The target is 5-carboxymethyl-2-hydroxymuconate isomerase from Comamonas.

Target sequence: MPHMYVEYTNNLQGLNEAALMEALNATVCGHPTVSDEADVKTRIAQVSHYRIGLNSAGRAFAHVELRLMAGRTAEVKKELSDRIAAVLKSVIPAQAGLEVQLSVDIVDMDKPSYFKGKL

Starting minibinder: GRRLLRLLFRFANEFMDEAAEEGSREAFRLFIMLNRALVLLKKGPEAREEVRELLEEARREMREYLERNPRFRRRFDLREFEEMIREFESQ

Backbone model:
């Protein structure tokens, strides 16, 4: 049950949120270990109040957290994080004078306590 | 089944890496197209014709891309992709 959370600082200009989410979902939905593409749920938020270290000037970030059921190997998780990072690098436009920091985190979810259902 | 998914996923990622490194819109489109084929392939036989059409379109665009970007042949072998299509069609 993949859940993807994307956050980025509001000084990133020209970011096409729809295109980013399309590419992120394509790479996660396409991964061999993801059986049902409809289970992949992505949300994105622009962050207007943030701090980067001791000096935010000239700095921005975009961060993706992918939550997955536990049980995948470290190699599979690394593969997923590398693919997500490649999407971030491809879709997020470079800006002169702005250091855009990218990060991706894979978080294991607790399968016995997870609820999945439909209305 | 599972080998075909791993191969197709690898091919898609080679184009994603190219798109990221070169800023190539063409490589990015191939990445998206191949991932769409992956999703359809997992749905089962009812999507088989759509997968076949996507793979053939991708093959044509890959050939054009390699002609314009011959250095990419060091990392991508179109013959391997075409062999994968033959394997898909034999199933």
């Amino acid at each position: 049950m993949p859940h993807m959370y994307v956050e980025y600082t509001n000084n990133l200009q020209g970011l096409n949120e729809a295109a980013l989410m399309e590419a992120l979902n394509a790479t996660v939905c396409g991964h061999p270990t993801v059986s049902d593409e409809a289970d992949v749920k992505t949300r994105i938020a622009q962050v207007s109040h943030y701090r980067i270290g001791l000096n935010s000037a000239g700095r921005a970030f975009a961060h993706v957290e992918l939550r997955l059921m536990a049980g995948r190997t470290a190699e599979v998780k690394k593969e997923l994080s590398d693919r997500i990072a490649a999407v971030l690098k491809s879709v997020i436009p470079a800006q002169a004078g702005l250091e855009v920091q990218l990060s991706v985190d894979i978080v294991d979810m607790d399968k016995p306590s997870y609820f999945k259902g439909k209305l | 089944g599972r080998r075909l998914l791993r191969l197709l996923f690898r091919f898609a990622n080679e184009f994603m890496d190219e798109a990221a490194e070169e800023g190539s819109r063409e490589a990015f489109r191939l990445f998206i197209m191949l991932n769409r084929a992956l999703v359809l392939l997992k749905k089962g036989p009812e999507a088989r014709e759509e997968v076949r059409e996507l793979l053939e379109e991708a093959r044509r665009e890959m050939r054009e891309y390699l002609e314009r970007n011959p250095r990419f042949r060091r990392r991508f072998d179109l013959r391997e992709f075409e062999e994968m299509i033959r394997e898909f069609e034999s199933q």

Every structure and outcome here comes from computer prediction, and none is measured in an experiment.

## Mutant 1: V39A

Binder Val39, on helix 2, rests against target Cys29 and Glu37. What does V39A do?

Prediction: The mutant outperforms the starting design in silico and is carried forward. Alanine keeps the Cys29 contact and leaves Glu37. A smaller side chain may let the helix settle more comfortably.

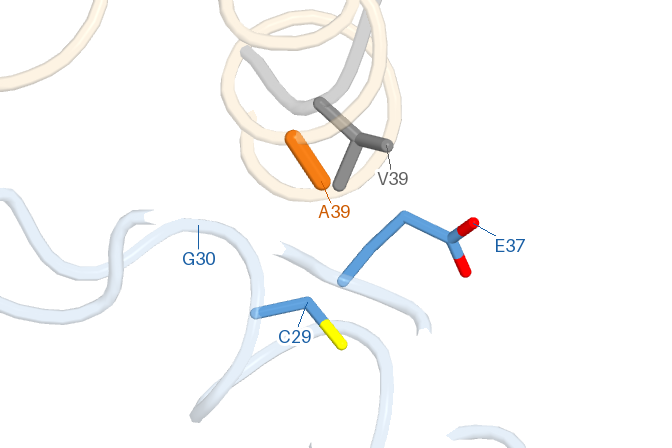
V39A beside target Cys29 and Glu37, with the old side chain gray, the new one orange and target residues blue. Dashes in these pictures mark polar contacts in a single prediction; the discussion ignores those that don't recur across predictions.

## Mutant 2: F9L

On helix 1, binder Phe9 touches target Pro32, Glu79 and Arg83. How does F9L compare?

Prediction: It scores below the best design so far. Leucine reaches only Pro32, so the ring's wider span probably helps in this design.

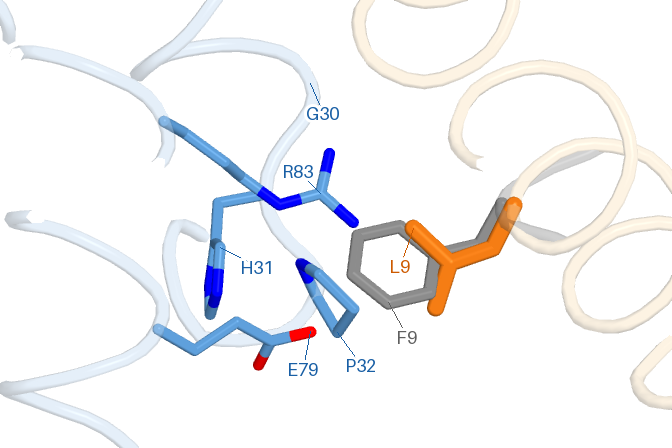
F9L near target Pro32, Glu79 and Arg83.

## Mutant 3: N13M+F31L+I32L

Binder Asn13 hydrogen-bonds to target Arg83, while binder Phe31 and Ile32 touch target Thr27 and Ala23, respectively. What follows from N13M+F31L+I32L?

Prediction: The combination is predicted to be very harmful. The binder can no longer be placed reliably, so neither the contacts nor the responsible replacement can be identified.

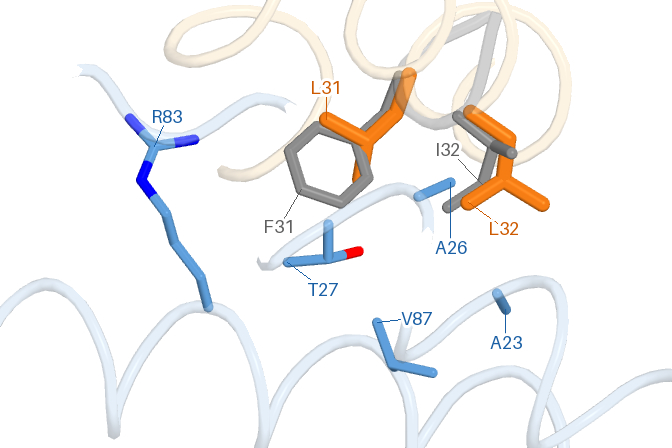
F31L and I32L with target Ala23 and Thr27.

## Mutant 4: K42Q

Binder Lys42 hydrogen-bonds to the target backbone at Cys29, His31 and Val34. What happens with K42Q?

Prediction: Predicted affinity decreases sharply. Glutamine bonds only to His31, and a new salt bridge from binder Arg36 to target Glu22 does not compensate. The likely cost is losing two bonds with nothing nearby to replace them.

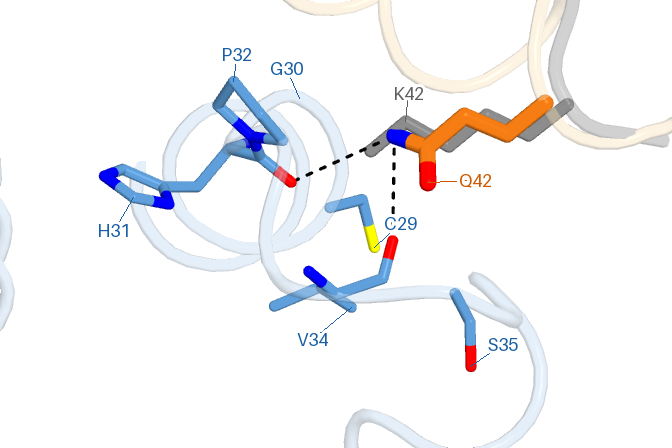
K42Q beside target Cys29, His31 and Val34.

## Mutant 5: F31Y

Binder Phe31 lies against target Thr27. What does the added hydroxyl of F31Y do?

Prediction: This replacement is predicted to be helpful and joins V39A. Tyrosine keeps the packing and adds a hydrogen bond to Thr27, which probably explains the gain.

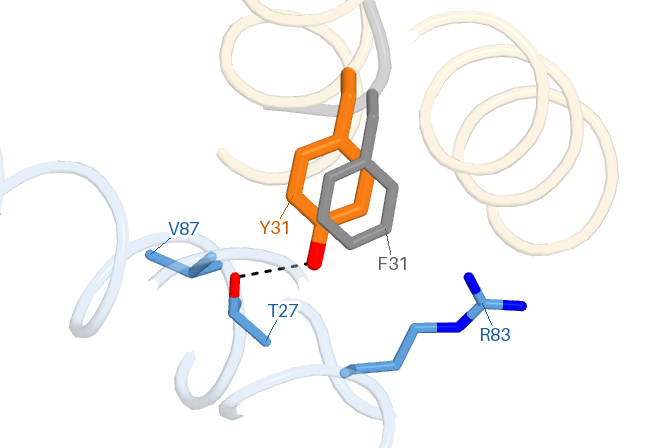
F31Y next to target Thr27.

## Mutant 6: M16L+L38I+A39V

Binder Met16, Leu38 and Ala39 touch target Ala86, Gly30 and Cys29, respectively. How does M16L+L38I+A39V fare?

Prediction: It scores far below the best design so far. Leu16 adds target Arg83 and Val87, Ile38 stays on Gly30, and Val39 regains Glu37, but binder Ile32 and Asn35 each lose a contact. Valine's return is a suspect, though the three effects cannot be separated.

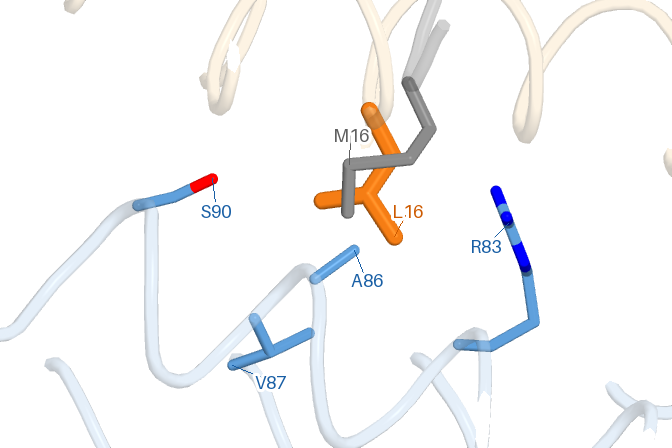
M16L among target Arg83, Ala86 and Val87.

## Mutant 7: A39V

Binder Ala39 touches only target Cys29. What does A39V do alone?

Prediction: The mutant underperforms in silico. Valine again reaches target Glu37, while binder Asn35 loses target Gly30, suggesting that the extra bulk disturbs neighboring packing. The drop is smaller than in mutant 6, so the other replacements probably contributed there.

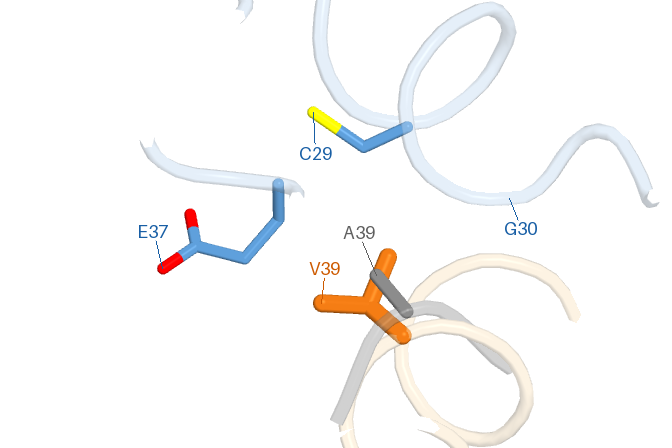
A39V near target Cys29, Gly30 and Glu37.

## Mutant 8: N13D+F28W+A39S

Binder Phe28 covers target Ala23, Val87, Ser90 and Val91. Binder Asn13 bonds to target Arg83, and binder Ala39 meets target Cys29. What comes of N13D+F28W+A39S?

Prediction: Predicted affinity decreases steeply. Asp13 forms a salt bridge with Arg83, and Trp28 and Ser39 keep their predecessors' partners. Binder Tyr31 stops packing against target Thr27, but the contacts hardly explain so large a loss.

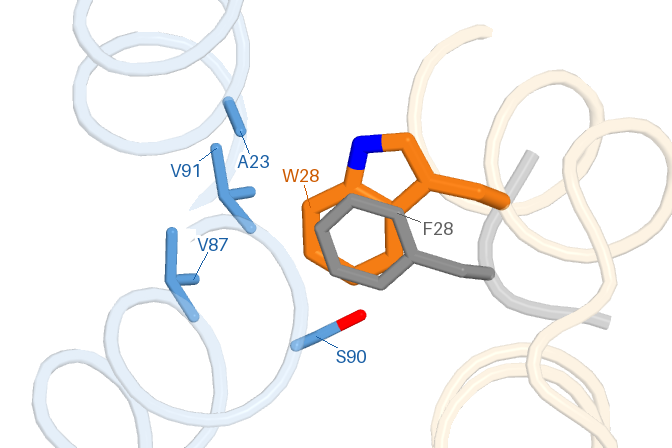
F28W with target Ala23, Val87, Ser90 and Val91.

## Mutant 9: F9T+N35L+R36M

Binder Phe9 now touches target His31, Pro32 and Glu79. Binder Asn35 meets target Ala26 and Gly30, and binder Arg36 grazes Ala26. What about F9T+N35L+R36M?

Prediction: The trio underperforms badly in silico. Thr9 makes no lasting contact, Leu35 trades Gly30 for target Thr27, and Met36 still only grazes Ala26. Binder Asn13 and Tyr31 also lose their hydrogen bonds, so the damage may have several sources.

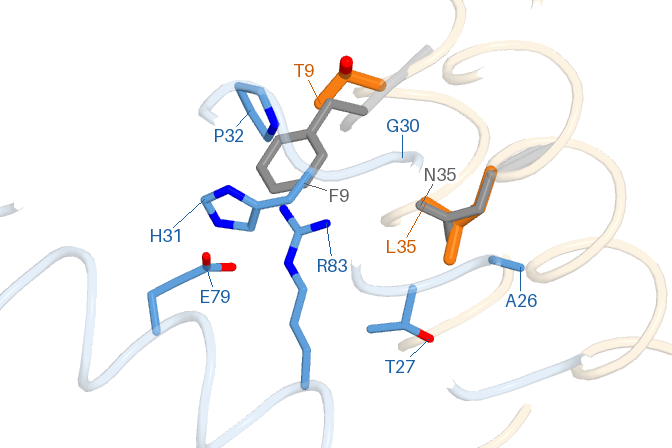
F9T and N35L with target Ala26, Thr27, Gly30 and Pro32.

## Mutant 10: N13Y

Binder Asn13 hydrogen-bonds to target Arg83. How does N13Y change things?

Prediction: The replacement is predicted to be harmful. Tyrosine leans on Arg83 without the hydrogen bond, and a bulky ring seems to suit this spot less than a compact amide.

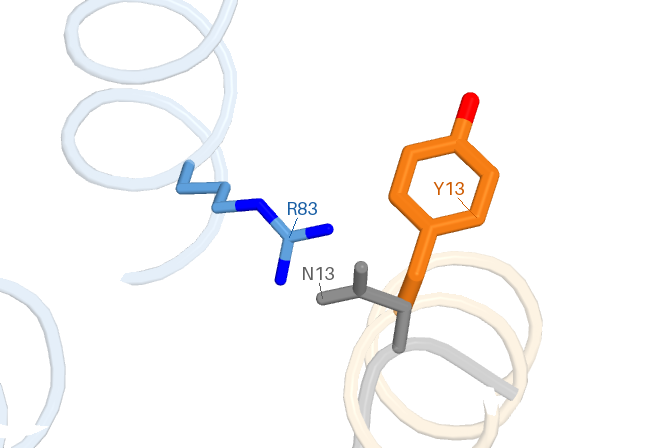
N13Y beside target Arg83.

## Mutant 11: L38N

Binder Leu38 sits against target Gly30. What is the effect of the polar replacement L38N?

Prediction: It is predicted to be harmless but brings no gain, so leucine stays. Asparagine hydrogen-bonds to Gly30's backbone, while binder Asn13 loses its bond to target Arg83. These changes may roughly cancel.

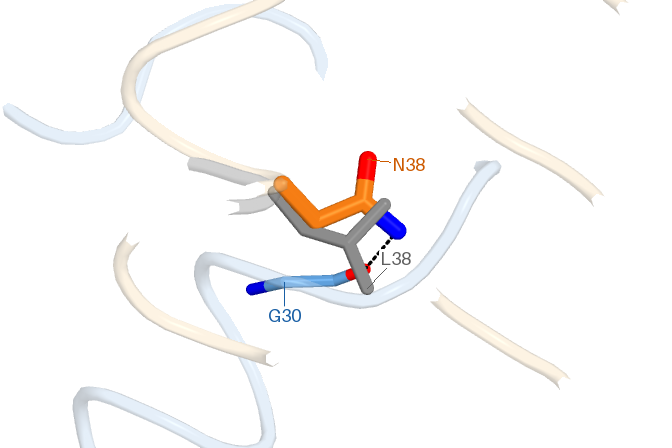
L38N next to target Gly30.

## Mutant 12: A20V+F28L+R71D

Binder Ala20 (helix 1) and Arg71 (helix 4) have no lasting target contacts, while Phe28 covers target Ala23, Val87, Ser90 and Val91. How does A20V+F28L+R71D perform?

Prediction: It scores above the best design so far, and all three replacements are kept. Val20 reaches target Ala86 and Lys89, Leu28 only brushes Ser90 and Val91, and Asp71 stays off the interface. Valine's new packing is a plausible reason, but it is not tested alone.

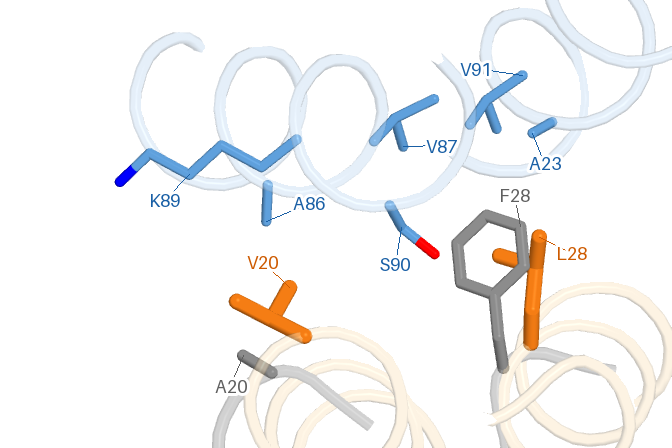
A20V and F28L with target Ala86, Lys89, Ser90 and Val91.

## Mutant 13: K42Y

Binder Lys42 still bonds to the backbone of target Cys29, His31 and Val34. What does K42Y do?

Prediction: Predicted affinity is about unchanged, and lysine stays. Tyrosine bonds to the backbone of target Gly30 and lies against Gly30, His31 and Pro32, while binder Lys43 gains a salt bridge to target Asp36. These contacts may supply the compensation that glutamine lacked.

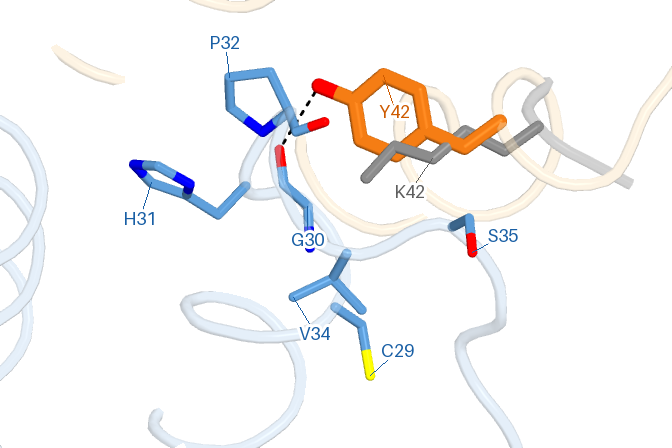
K42Y against target Gly30, His31 and Pro32.

## Mutant 14: M16V+A19N+I32W

Binder Met16 touches target Ala86 and Val87, binder Ala19 skims target Ser90, and binder Ile32 meets target Glu22, Ala23 and Ala26. What results from M16V+A19N+I32W?

Prediction: The mutant scores far below the best design so far, with no dependable binding arrangement. Tryptophan might crowd the target helix, but the cause is unresolved.

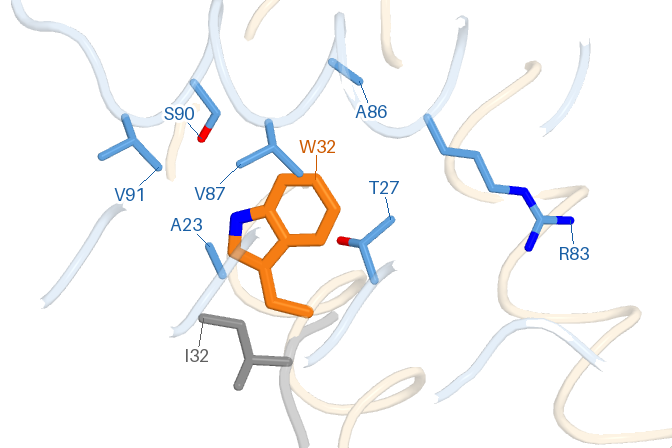
I32W near target Ala23 and Thr27.

## Mutant 15: F9L

Binder Phe9 now spans target His31, Pro32, Glu79 and Arg83. How does F9L fare in this background?

Prediction: Here it is predicted to be harmless, without improving anything, so phenylalanine stays. Leucine again touches only Pro32, and the contacts do not explain the difference from mutant 2. The ring's value apparently depends on the rest of the binder.

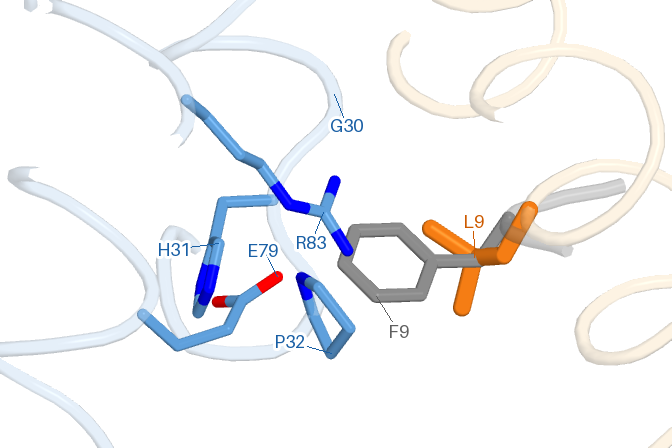
F9L with target His31, Pro32, Glu79 and Arg83.

## Mutant 16: A39Q

Binder Ala39 rests on target Cys29. What happens with the longer side chain of A39Q?

Prediction: Predicted affinity decreases greatly. Glutamine reaches target Glu37 and the binder shifts: its Phe9 loses target His31 and Glu79, and its Met16 leaves target Ala86. As with valine, the likely problem is limited room.

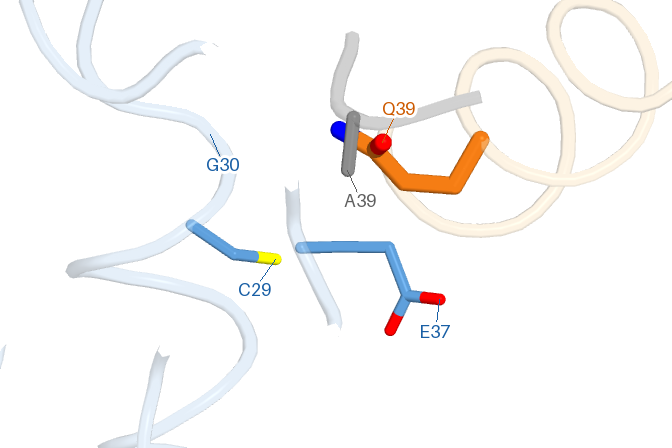
A39Q beside target Cys29 and Glu37.

## Mutant 17: M16L+G23R+M62A

Binder Met16 touches target Ala86 and Val87, while binder Gly23 (in a loop) and Met62 (helix 3) make no lasting target contact. What does M16L+G23R+M62A do?

Prediction: It outperforms the best design so far in silico, and all three replacements are kept. Leu16 adds target Arg83, Arg23 hydrogen-bonds to the backbone of target Lys89 and Ile92, and Ala62 remains off the interface. Arginine's bonds are an appealing explanation, but the credit cannot be divided. M16L also appeared in mutant 6, so one combination says little about each member.

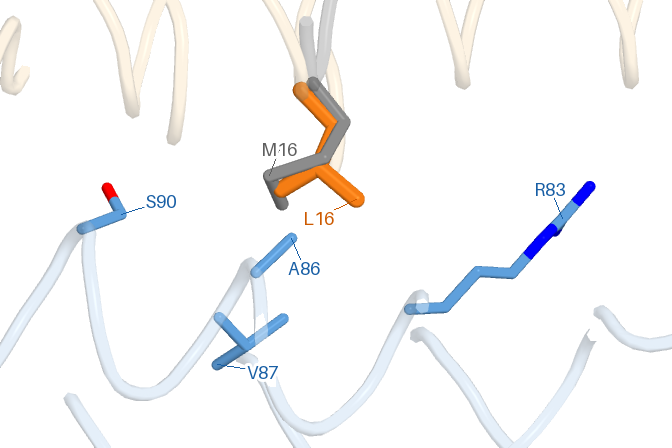
M16L among target Arg83, Ala86 and Val87.

## The resulting design

Mutant 17 is the overall best, with a confidently modelled interface and predicted affinity far above the start. It carries M16L+A20V+G23R+F28L+F31Y+V39A+M62A+R71D.

Final sequence: GRRLLRLLFRFANEFLDEAVEERSREALRLYIMLNRALALLKKGPEAREEVRELLEEARREAREYLERNPDFRRRFDLREFEEMIREFESQ

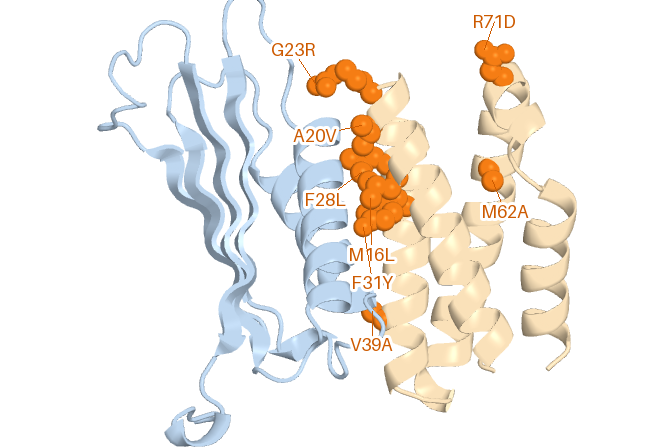
The final complex, with the target pale blue, the binder pale orange and side chains that differ from the start as orange spheres.

## What this target wants

The predictions favor two binder helices lying across the target's Glu22–Gly30 and Glu79–Val91 stretches, with hydrogen bonds to the adjoining loops.

On binder helix 2, they favor tyrosine at 31, bonding to target Thr27, and a small alanine at 39, against target Cys29. Position 42 does best gripping the target loop, through either lysine's backbone bonds or tyrosine's bond and packing. Position 38 accepts leucine or asparagine. Binder Ile32, Asn35 and Lys43 complete this face, though their individual value is untested.

On helix 1, phenylalanine is the safer choice at 9, and asparagine at 13 suits target Arg83. Binder Leu16 and Val20 provide nonpolar packing around target Ala86, and binder Arg23 bonds to the backbone just beyond, but these three are supported only in combinations.

The predictions argue against valine or glutamine at binder position 39, glutamine at 42 and tyrosine at 13. An extra contact is no guarantee of a gain: both larger residues at 39 reach target Glu37, yet both score below alanine.